User: What is the target, and where does the antibody sit on it?

Reply: It is a FeoA family protein from Cytophagales, possibly a single domain of it. The site combines strand residues, including tyrosine and methionine, with proline-containing loops. Structures and binding changes here are all computed by a prediction model, with nothing measured in the lab.

User: Here is the target: MSNSRFTADMATPHQKMEIQDIQNSDIAVKLLEMGFMPGKTLTLLYIAPLGDPLAFQLGDSMIALRKKEAQMVGVSHMKLVVQ

And the starting Fv, numbered sequentially along each chain: VH: QVQLVQSGAEVKKPGASVKVSCKASGYNFTNSIISWVRQAPGQGLEWMGVIFGNGIPFYAQKLQGRVTMTTDTSTSTAYMELRSLRSDDTAVYYCARFYETGLDVWGQGTTVTVSS VL: DIQMTQSPSSLSASVGDRVTITCRASEDIGSYLSWYQQKPGKAPKLLIYAASTLQTGVPSRFSGSGSGTDFTLTISSLQPEDFATYYCQQVYIGETFGQGTKLEIK

Modelled complex:
């Protein structure tokens, strides 16, 4: 029950993330069809008033999610690779 | 060159509606974020809402129920419609591109006058 | 709702003066703040975004600082063309403008 899971709704604007998993739920198929897949880069672009919904950049697409939908998207921080 | 060009001035009576257009050029409209901002005579800037290039809008609470924002991707144009106009809706209406945490390109403004 | 309060509401200054305008957020907005200049009859112009990043084409006499709740716009040596009204805007959650600061050149 108590899991410290980082999810897409917890981001701040311009935070870059990597998708780790999609929680099994009613909307998981919808999210996967929209391109929310493990390994993809996700960037938060805009938080609407009252914190819901949130707009994300996913690849070349901009997609808005309700906060509850974004909670289904498990993510981790993107590390910059220094060359 | 990124440019936003708005439709011309409007004079309306109370109770009418107005629809302002904002045509974008010089960038990929489908990934754009367009904010709408108005300014009453002698007053400050008031955010009205935002529309994403995919057609999803978010509105200021004060205007919820009276405003509709839409897009036409085939013409790279955003629209803002304000209904049930009142005299205090008299203002200059701007569209502006939201990019990298700022409104970096603004339309020229559309004056809407609401009078009896 | 995040409220933005600018100070002062207006000020007068001479060419060459250092001018400071402040903006306070009602809650922590990180560095998600922008500054705009507006001249009469014209659309606003972005000066600074992300609290301190100068927009392309903006003169280097303009600078921004701050994070969290307190932010400052500084004009290091005021020029005649800087007569305008200045607005801050939070862009953390939604968008909220400050009420504006009118800068008059003596």
């Amino acid at each position: 029950m108590s899991n410290s899971r980082f999810t897409a709704d917890m981001a701040t604007p311009h935070q870059k993330m990597e998708i780790q998993d999609i929680q099994n739920s009613d909307i998981a198929v919808k999210l996967l069809e929209m391109g929310f897949m493990p390994g993809k880069t996700l960037t938060l672009l805009y938080i609407a008033p009252l914190g819901d919904p949130l707009a994300f950049q996913l690849g070349d697409s901009m997609i808005a999610l309700r906060k509850k939908e974004a909670q289904m998207v498990g993510v981790s921080h993107m590390k910059l690779v220094v060359q | 060159q990124v440019q936003l060009v708005q439709s011309g001035a409007e004079v309306k009576k109370p109770g009418a509606s107005v629809k302002v257009s904002c045509k974008a050029s010089g960038y990929n409209f489908t990934n754009s974020i367009i904010s709408w901002v108005r300014q009453a005579p002698g007053q400050g800037l008031e955010w009205m809402g935002v529309i994403f290039g995919n057609g999803i809008p978010f509105y200021a609470q004060k205007l919820q129920g009276r405003v509709t924002m839409t897009t036409d991707t085939s013409t790279s144009t955003a629209y803002m419609e304000l209904r049930s106009l009142r005299s205090d809706d008299t203002a200059v209406y701007y569209c502006a591109r939201f990019y990298e945490t700022g409104l970096d390109v603004w339309g020229q403004g559309t004056t809407v006058t609401v009078s009896s | 709702d995040i409220q933005m309060t600018q100070s002062p509401s207006s000020l007068s200054a001479s060419v060459g003066d250092r001018v400071t305008i402040t903006c306070r957020a009602s809650e922590d907005i990180g560095s998600y703040l922008s500054w705009y200049q507006q001249k009469p009859g014209k659309a606003p112009k972005l000066l600074i975004y992300a609290a301190s990043t100068l927009q392309t084409g903006v003169p280097s006499r303009f600078s921004g600082s701050g994070s969290g709740t307190d932010f400052t716009l500084t004009i290091s040596s005021l020029q005649p063309e800087d007569f305008a009204t200045y607005y801050c805007q939070q862009v953390y959650i939604g968008e909220t403008f400050g009420q504006g600061t009118k800068l008059e050149i003596k």

What holds them together?

Reply: Target Tyr46 is surrounded by VH Val50, Phe52, Phe58 and Phe98, and hydrogen-bonds to VL Glu95. VL Gly94 makes a backbone-to-backbone hydrogen bond with target Ile47. On the flanks, CDR-H2 covers target Met62, while VL Tyr32 and Tyr92 lie against target Thr12 and Pro13.

User: What does VH Pro57Thr, in CDR-H2, do?

Reply: It comes out far ahead in the prediction and becomes the baseline. Neither side chain keeps contact with the target, but nearby VH Phe52 gains target Leu45, and VH Asn54 and Ile56 now pack against Met62. VH Thr101 loses target His14. Removing proline's backbone constraint may let the loop settle more closely.

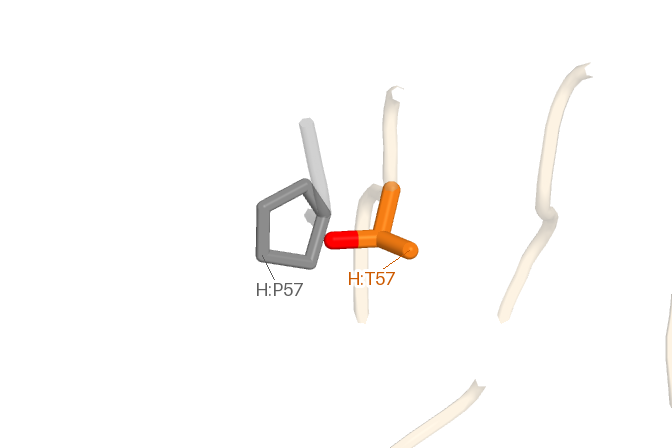
VH Pro57Thr, with no target residue near enough to draw; close-ups show old side chains in gray, new ones in orange and target residues in blue. Dashes in these pictures mark polar contacts in a single prediction; the discussion ignores those that don't recur across predictions.

User: What about VH Val50Leu, VH Glu100Gln and VL Gly94Val together?

Reply: That candidate ranks far worse. In the baseline, these positions meet target Tyr46, His14 and Ile47 respectively; afterward, the model cannot place the antibody reliably. Crowding near Tyr46 and Ile47 is plausible, but no single mutation can be blamed.

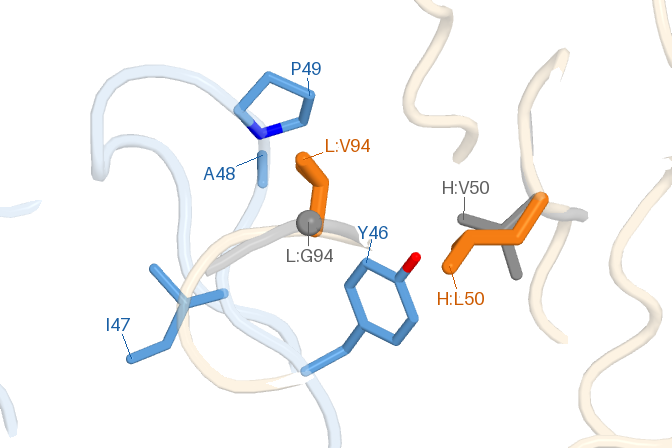
VL Gly94Val and VH Val50Leu, overlaid on the earlier pose, with target Tyr46, Ile47, Ala48 and Pro49.

User: And VH Ser32Phe, VH Tyr59His and VL Glu95Asp?

Reply: They fall far behind, with no dependable docking. The original VH residues only graze target Met62 and Pro49, whereas VL Glu95 hydrogen-bonds to Tyr46. The shorter aspartate might not reach, though the other mutations could matter too.

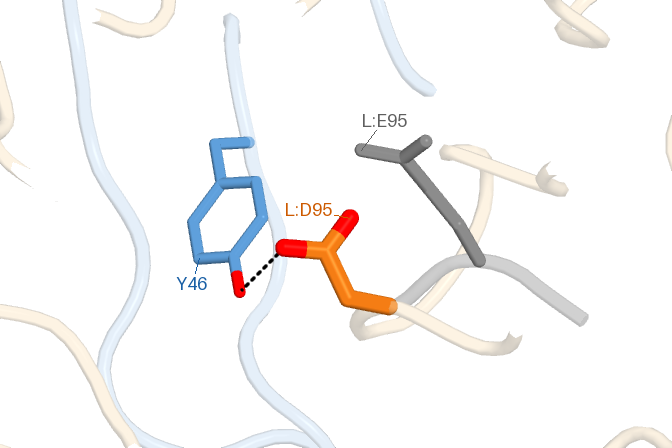
VL Glu95Asp with target Tyr46.

User: How do VH Phe52Val, VH Phe58Tyr and VL Gly94Met fare?

Reply: Far worse than the baseline, and the binding geometry is again uncertain. Both phenylalanines cover target Tyr46 and Ala55, with Phe52 also reaching Leu45 and Met62. Valine offers less surface, tyrosine adds a hydroxyl, and methionine adds bulk at the backbone bond to Ile47. Their effects cannot be separated.

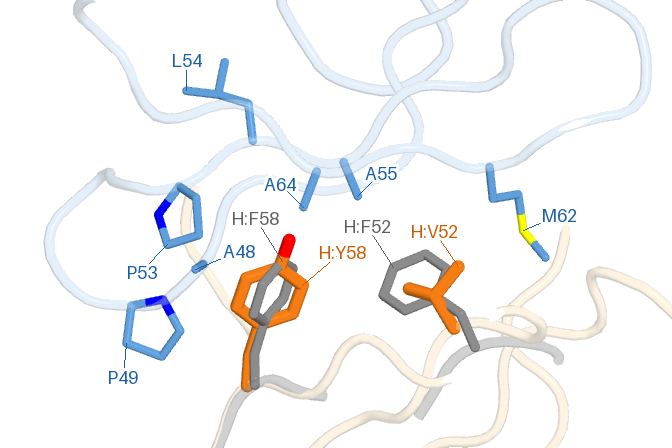
VH Phe58Tyr and Phe52Val, overlaid on the earlier pose, with target residues including Pro53, Ala55 and Met62.

User: What happens with VH Gly102Arg, in CDR-H3?

Reply: It ranks better and is carried forward. Neither glycine nor arginine holds a contact with the target, but neighboring VH Thr101 now rests on target Pro13. The benefit may come from a change in loop shape.

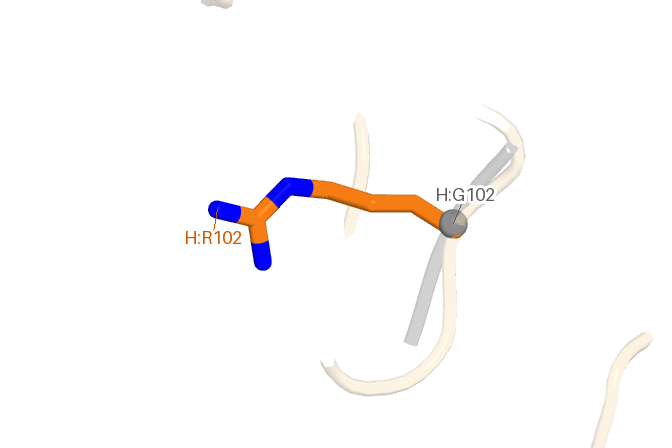
VH Gly102Arg, with no target residue within drawing range.

User: And VL Glu95Met, in CDR-L3?

Reply: This comes out far behind, and no convincing complex emerges. Glutamate both packs against target Tyr46 and hydrogen-bonds to it. Methionine has similar length but lacks the carboxylate, which suggests that the polar interaction matters.

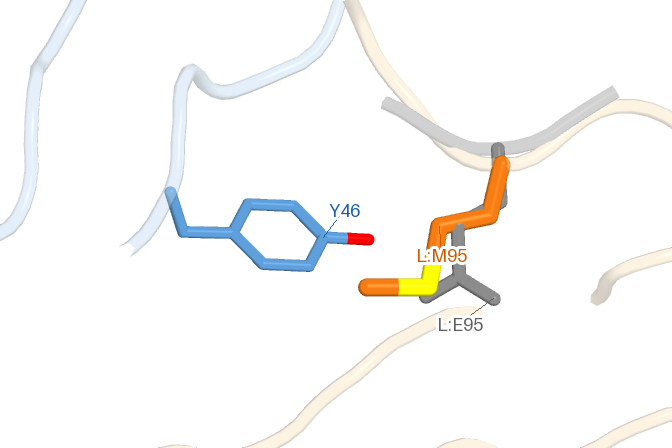
VL Glu95Met, superimposed on the earlier pose, with target Tyr46.

User: Suppose we combine VH Val50Ile, VH Phe98Glu and VL Tyr92His.

Reply: The combination ranks far worse. VH Ile50 still touches target Tyr46, but Glu98 gives up the phenylalanine's contact there. VL His92 keeps target Pro13 and loses Thr12. Although VH Ile33 picks up Met62, VH Trp47 leaves Pro49, VH Ile56 leaves Met62, and VL Glu95's hydrogen bond disappears. A second negative charge near Tyr46 may be disruptive, but it is not tested alone.

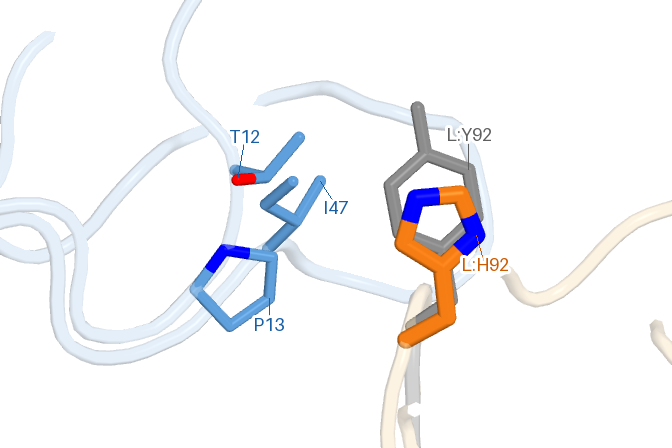
VL Tyr92His with target Thr12, Pro13 and Ile47.

User: What about VH Phe58Ile by itself?

Reply: The prediction puts it far behind. Phenylalanine spans target Tyr46, Ala48, Pro53 and Ala55, while isoleucine reaches only the first two. VH Asn54 also stops packing on Met62. This patch apparently needs the ring's breadth as well as its hydrophobicity.

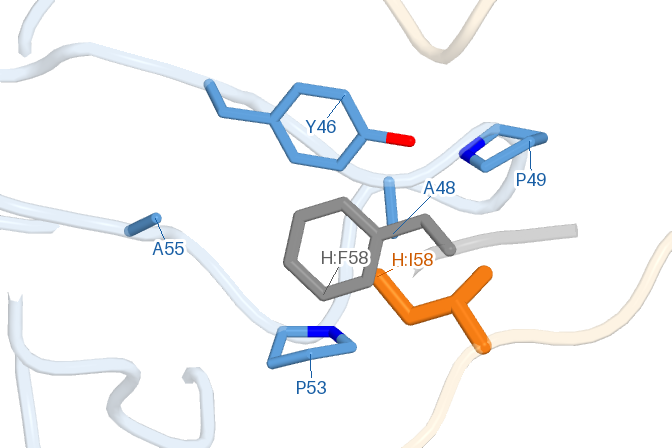
VH Phe58Ile with target Tyr46, Ala48, Pro49, Pro53 and Ala55.

User: How does VL Gly94Arg do?

Reply: It ranks far worse, leaving the model unsure where the antibody sits. Glycine brings its backbone up against that of target Ile47. A side chain may not fit there, or the loop may need a conformation that glycine adopts most easily.

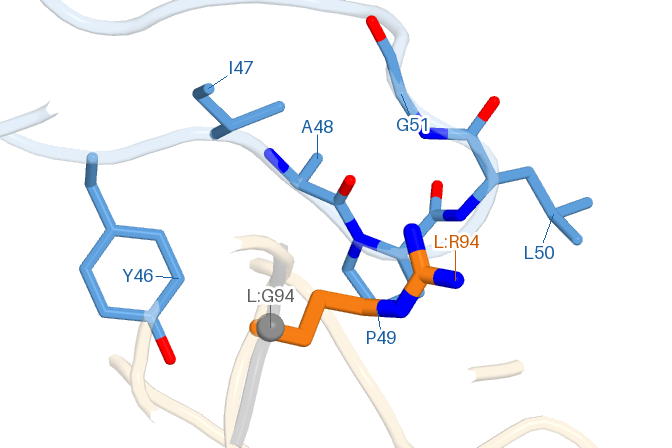
VL Gly94Arg, overlaid on the earlier pose, with target Tyr46 through Gly51.

User: And VH Thr30Ser, VH Ser32Gly and VL Gly30Lys?

Reply: They come out ahead, and all three join the baseline. The two CDR-H1 positions just brush target Met62 before and after, and VL position 30 stays clear of the target. The contacts neither explain the gain nor single out a mutation.

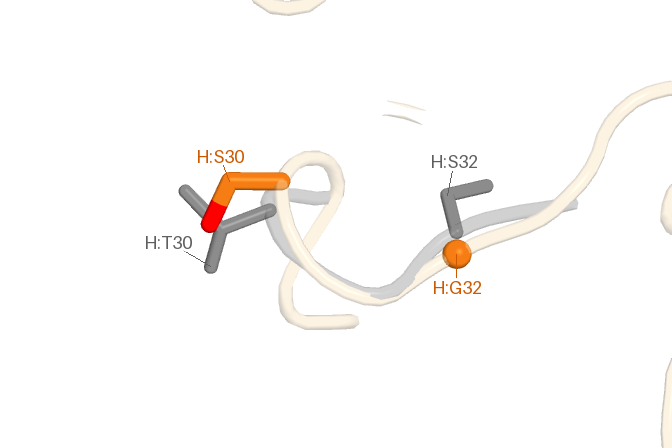
VH Thr30Ser and Ser32Gly, with no target residue close enough to show.

User: What does VH Thr101Val change?

Reply: It ranks about level, so the baseline keeps threonine. These similarly shaped side chains both pack against target Pro13, suggesting the hydroxyl contributes little.

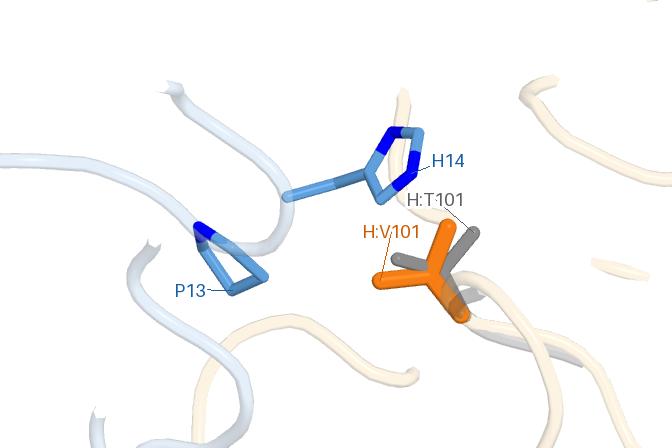
VH Thr101Val with target Pro13 and His14.

User: How about VH Gly53Asn, VH Phe98Met and VL Tyr92Trp?

Reply: Together they land far behind. VH position 53 loses its faint touch on target Met62, and Met98 only skims Tyr46, where phenylalanine packed. VL Trp92 retains Thr12 and Pro13. Thinner coverage of Tyr46 is a possible cause, though the mutations are confounded.

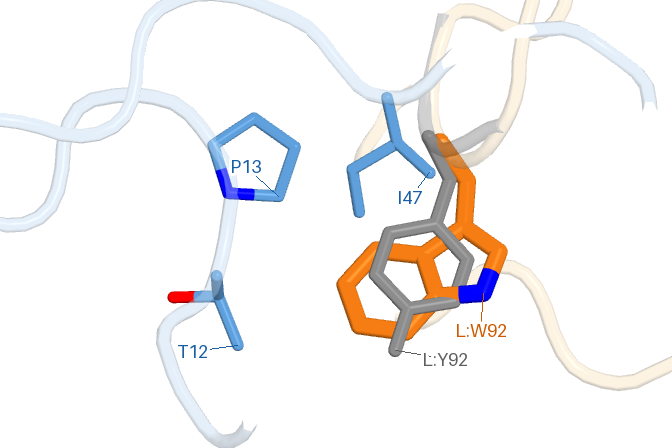
VL Tyr92Trp with target Thr12, Pro13 and Ile47.

User: And VH Gly32Val?

Reply: The ranking is essentially unchanged, and glycine stays. Either residue only grazes target Met62. VH Ile33 gains a contact with target Leu45, without a predicted benefit.

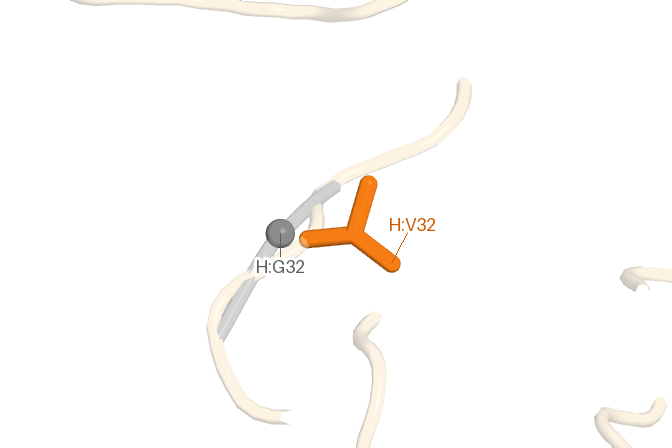
VH Gly32Val, with no target residue near enough to include.

User: What of VH Gly32Ala, Gly53Met and Phe58Leu?

Reply: That candidate ranks far worse. VH Ala32 loses the slight contact with target Met62, while Met53 keeps one. VH Leu58 holds target Tyr46, Ala48 and Pro53 but misses Ala55. VH Ile33 gains Leu45, and VH Ile56 loses Met62. Losing the ring may contribute, as with Phe58Ile, but leucine's share is unknown.

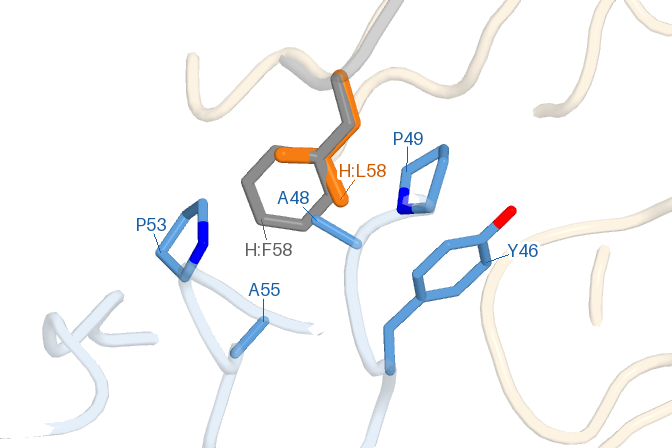
VH Phe58Leu with target Tyr46, Ala48, Pro49, Pro53 and Ala55.

User: What happens with VL Gly94Pro?

Reply: It comes out far behind. The antibody docks differently, with proline against target Tyr46 and the hydrogen bond to Ile47 gone. Proline has no backbone NH and restricts the loop, which fits the idea that this position needs glycine's small size or flexibility.

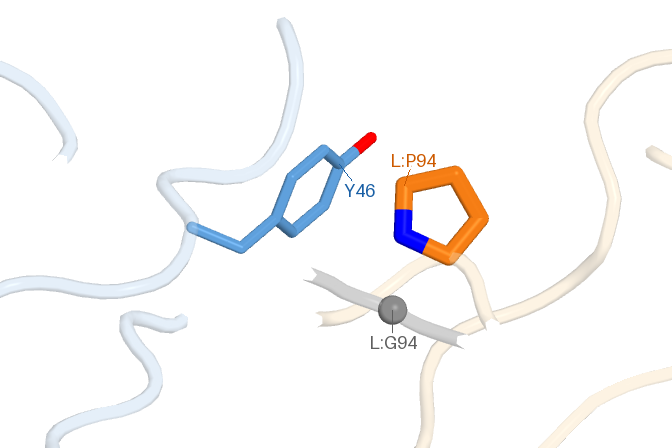
VL Gly94Pro, with the old binder overlaid on the new pose, beside target Tyr46.

User: Which design is best overall?

Reply: The one carrying VH Thr30Ser, Ser32Gly, Pro57Thr and Gly102Arg, plus VL Gly30Lys. It ranks far better than the start, with a confidently predicted interface.

Its sequence is: VH: QVQLVQSGAEVKKPGASVKVSCKASGYNFSNGIISWVRQAPGQGLEWMGVIFGNGITFYAQKLQGRVTMTTDTSTSTAYMELRSLRSDDTAVYYCARFYETRLDVWGQGTTVTVSS VL: DIQMTQSPSSLSASVGDRVTITCRASEDIKSYLSWYQQKPGKAPKLLIYAASTLQTGVPSRFSGSGSGTDFTLTISSLQPEDFATYYCQQVYIGETFGQGTKLEIK

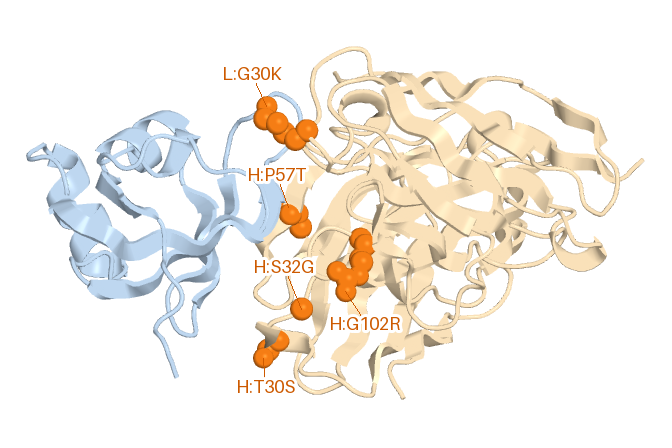
The final complex, with the target in pale blue, the binder in pale orange and side chains that differ from the start as orange spheres.

User: So what does this target want from a binder?

Reply: The predictions favor a hydrophobic, largely aromatic surround for target Tyr46, plus a hydrogen-bonding partner. Single mutations support a broad ring at VH 58, glutamate at VL 95, and glycine at VL 94 against the Ile47 backbone.

VH Val50, Phe52 and Phe98 also cover Tyr46, and VL Tyr92 joins Tyr32 on target Thr12 and Pro13, but these four are changed only in combinations, so their individual importance is less certain. VH Asn54 and Ile56 cover target Met62, while VH 101 accepts threonine or valine against Pro13.

The predicted gains come from positions with little or no direct contact, notably threonine at VH 57 and arginine at VH 102, which may help their neighbors pack. The predictions argue against shrinking the ring at VH 58, removing the carboxylate at VL 95, or adding bulk or rigidity at VL 94.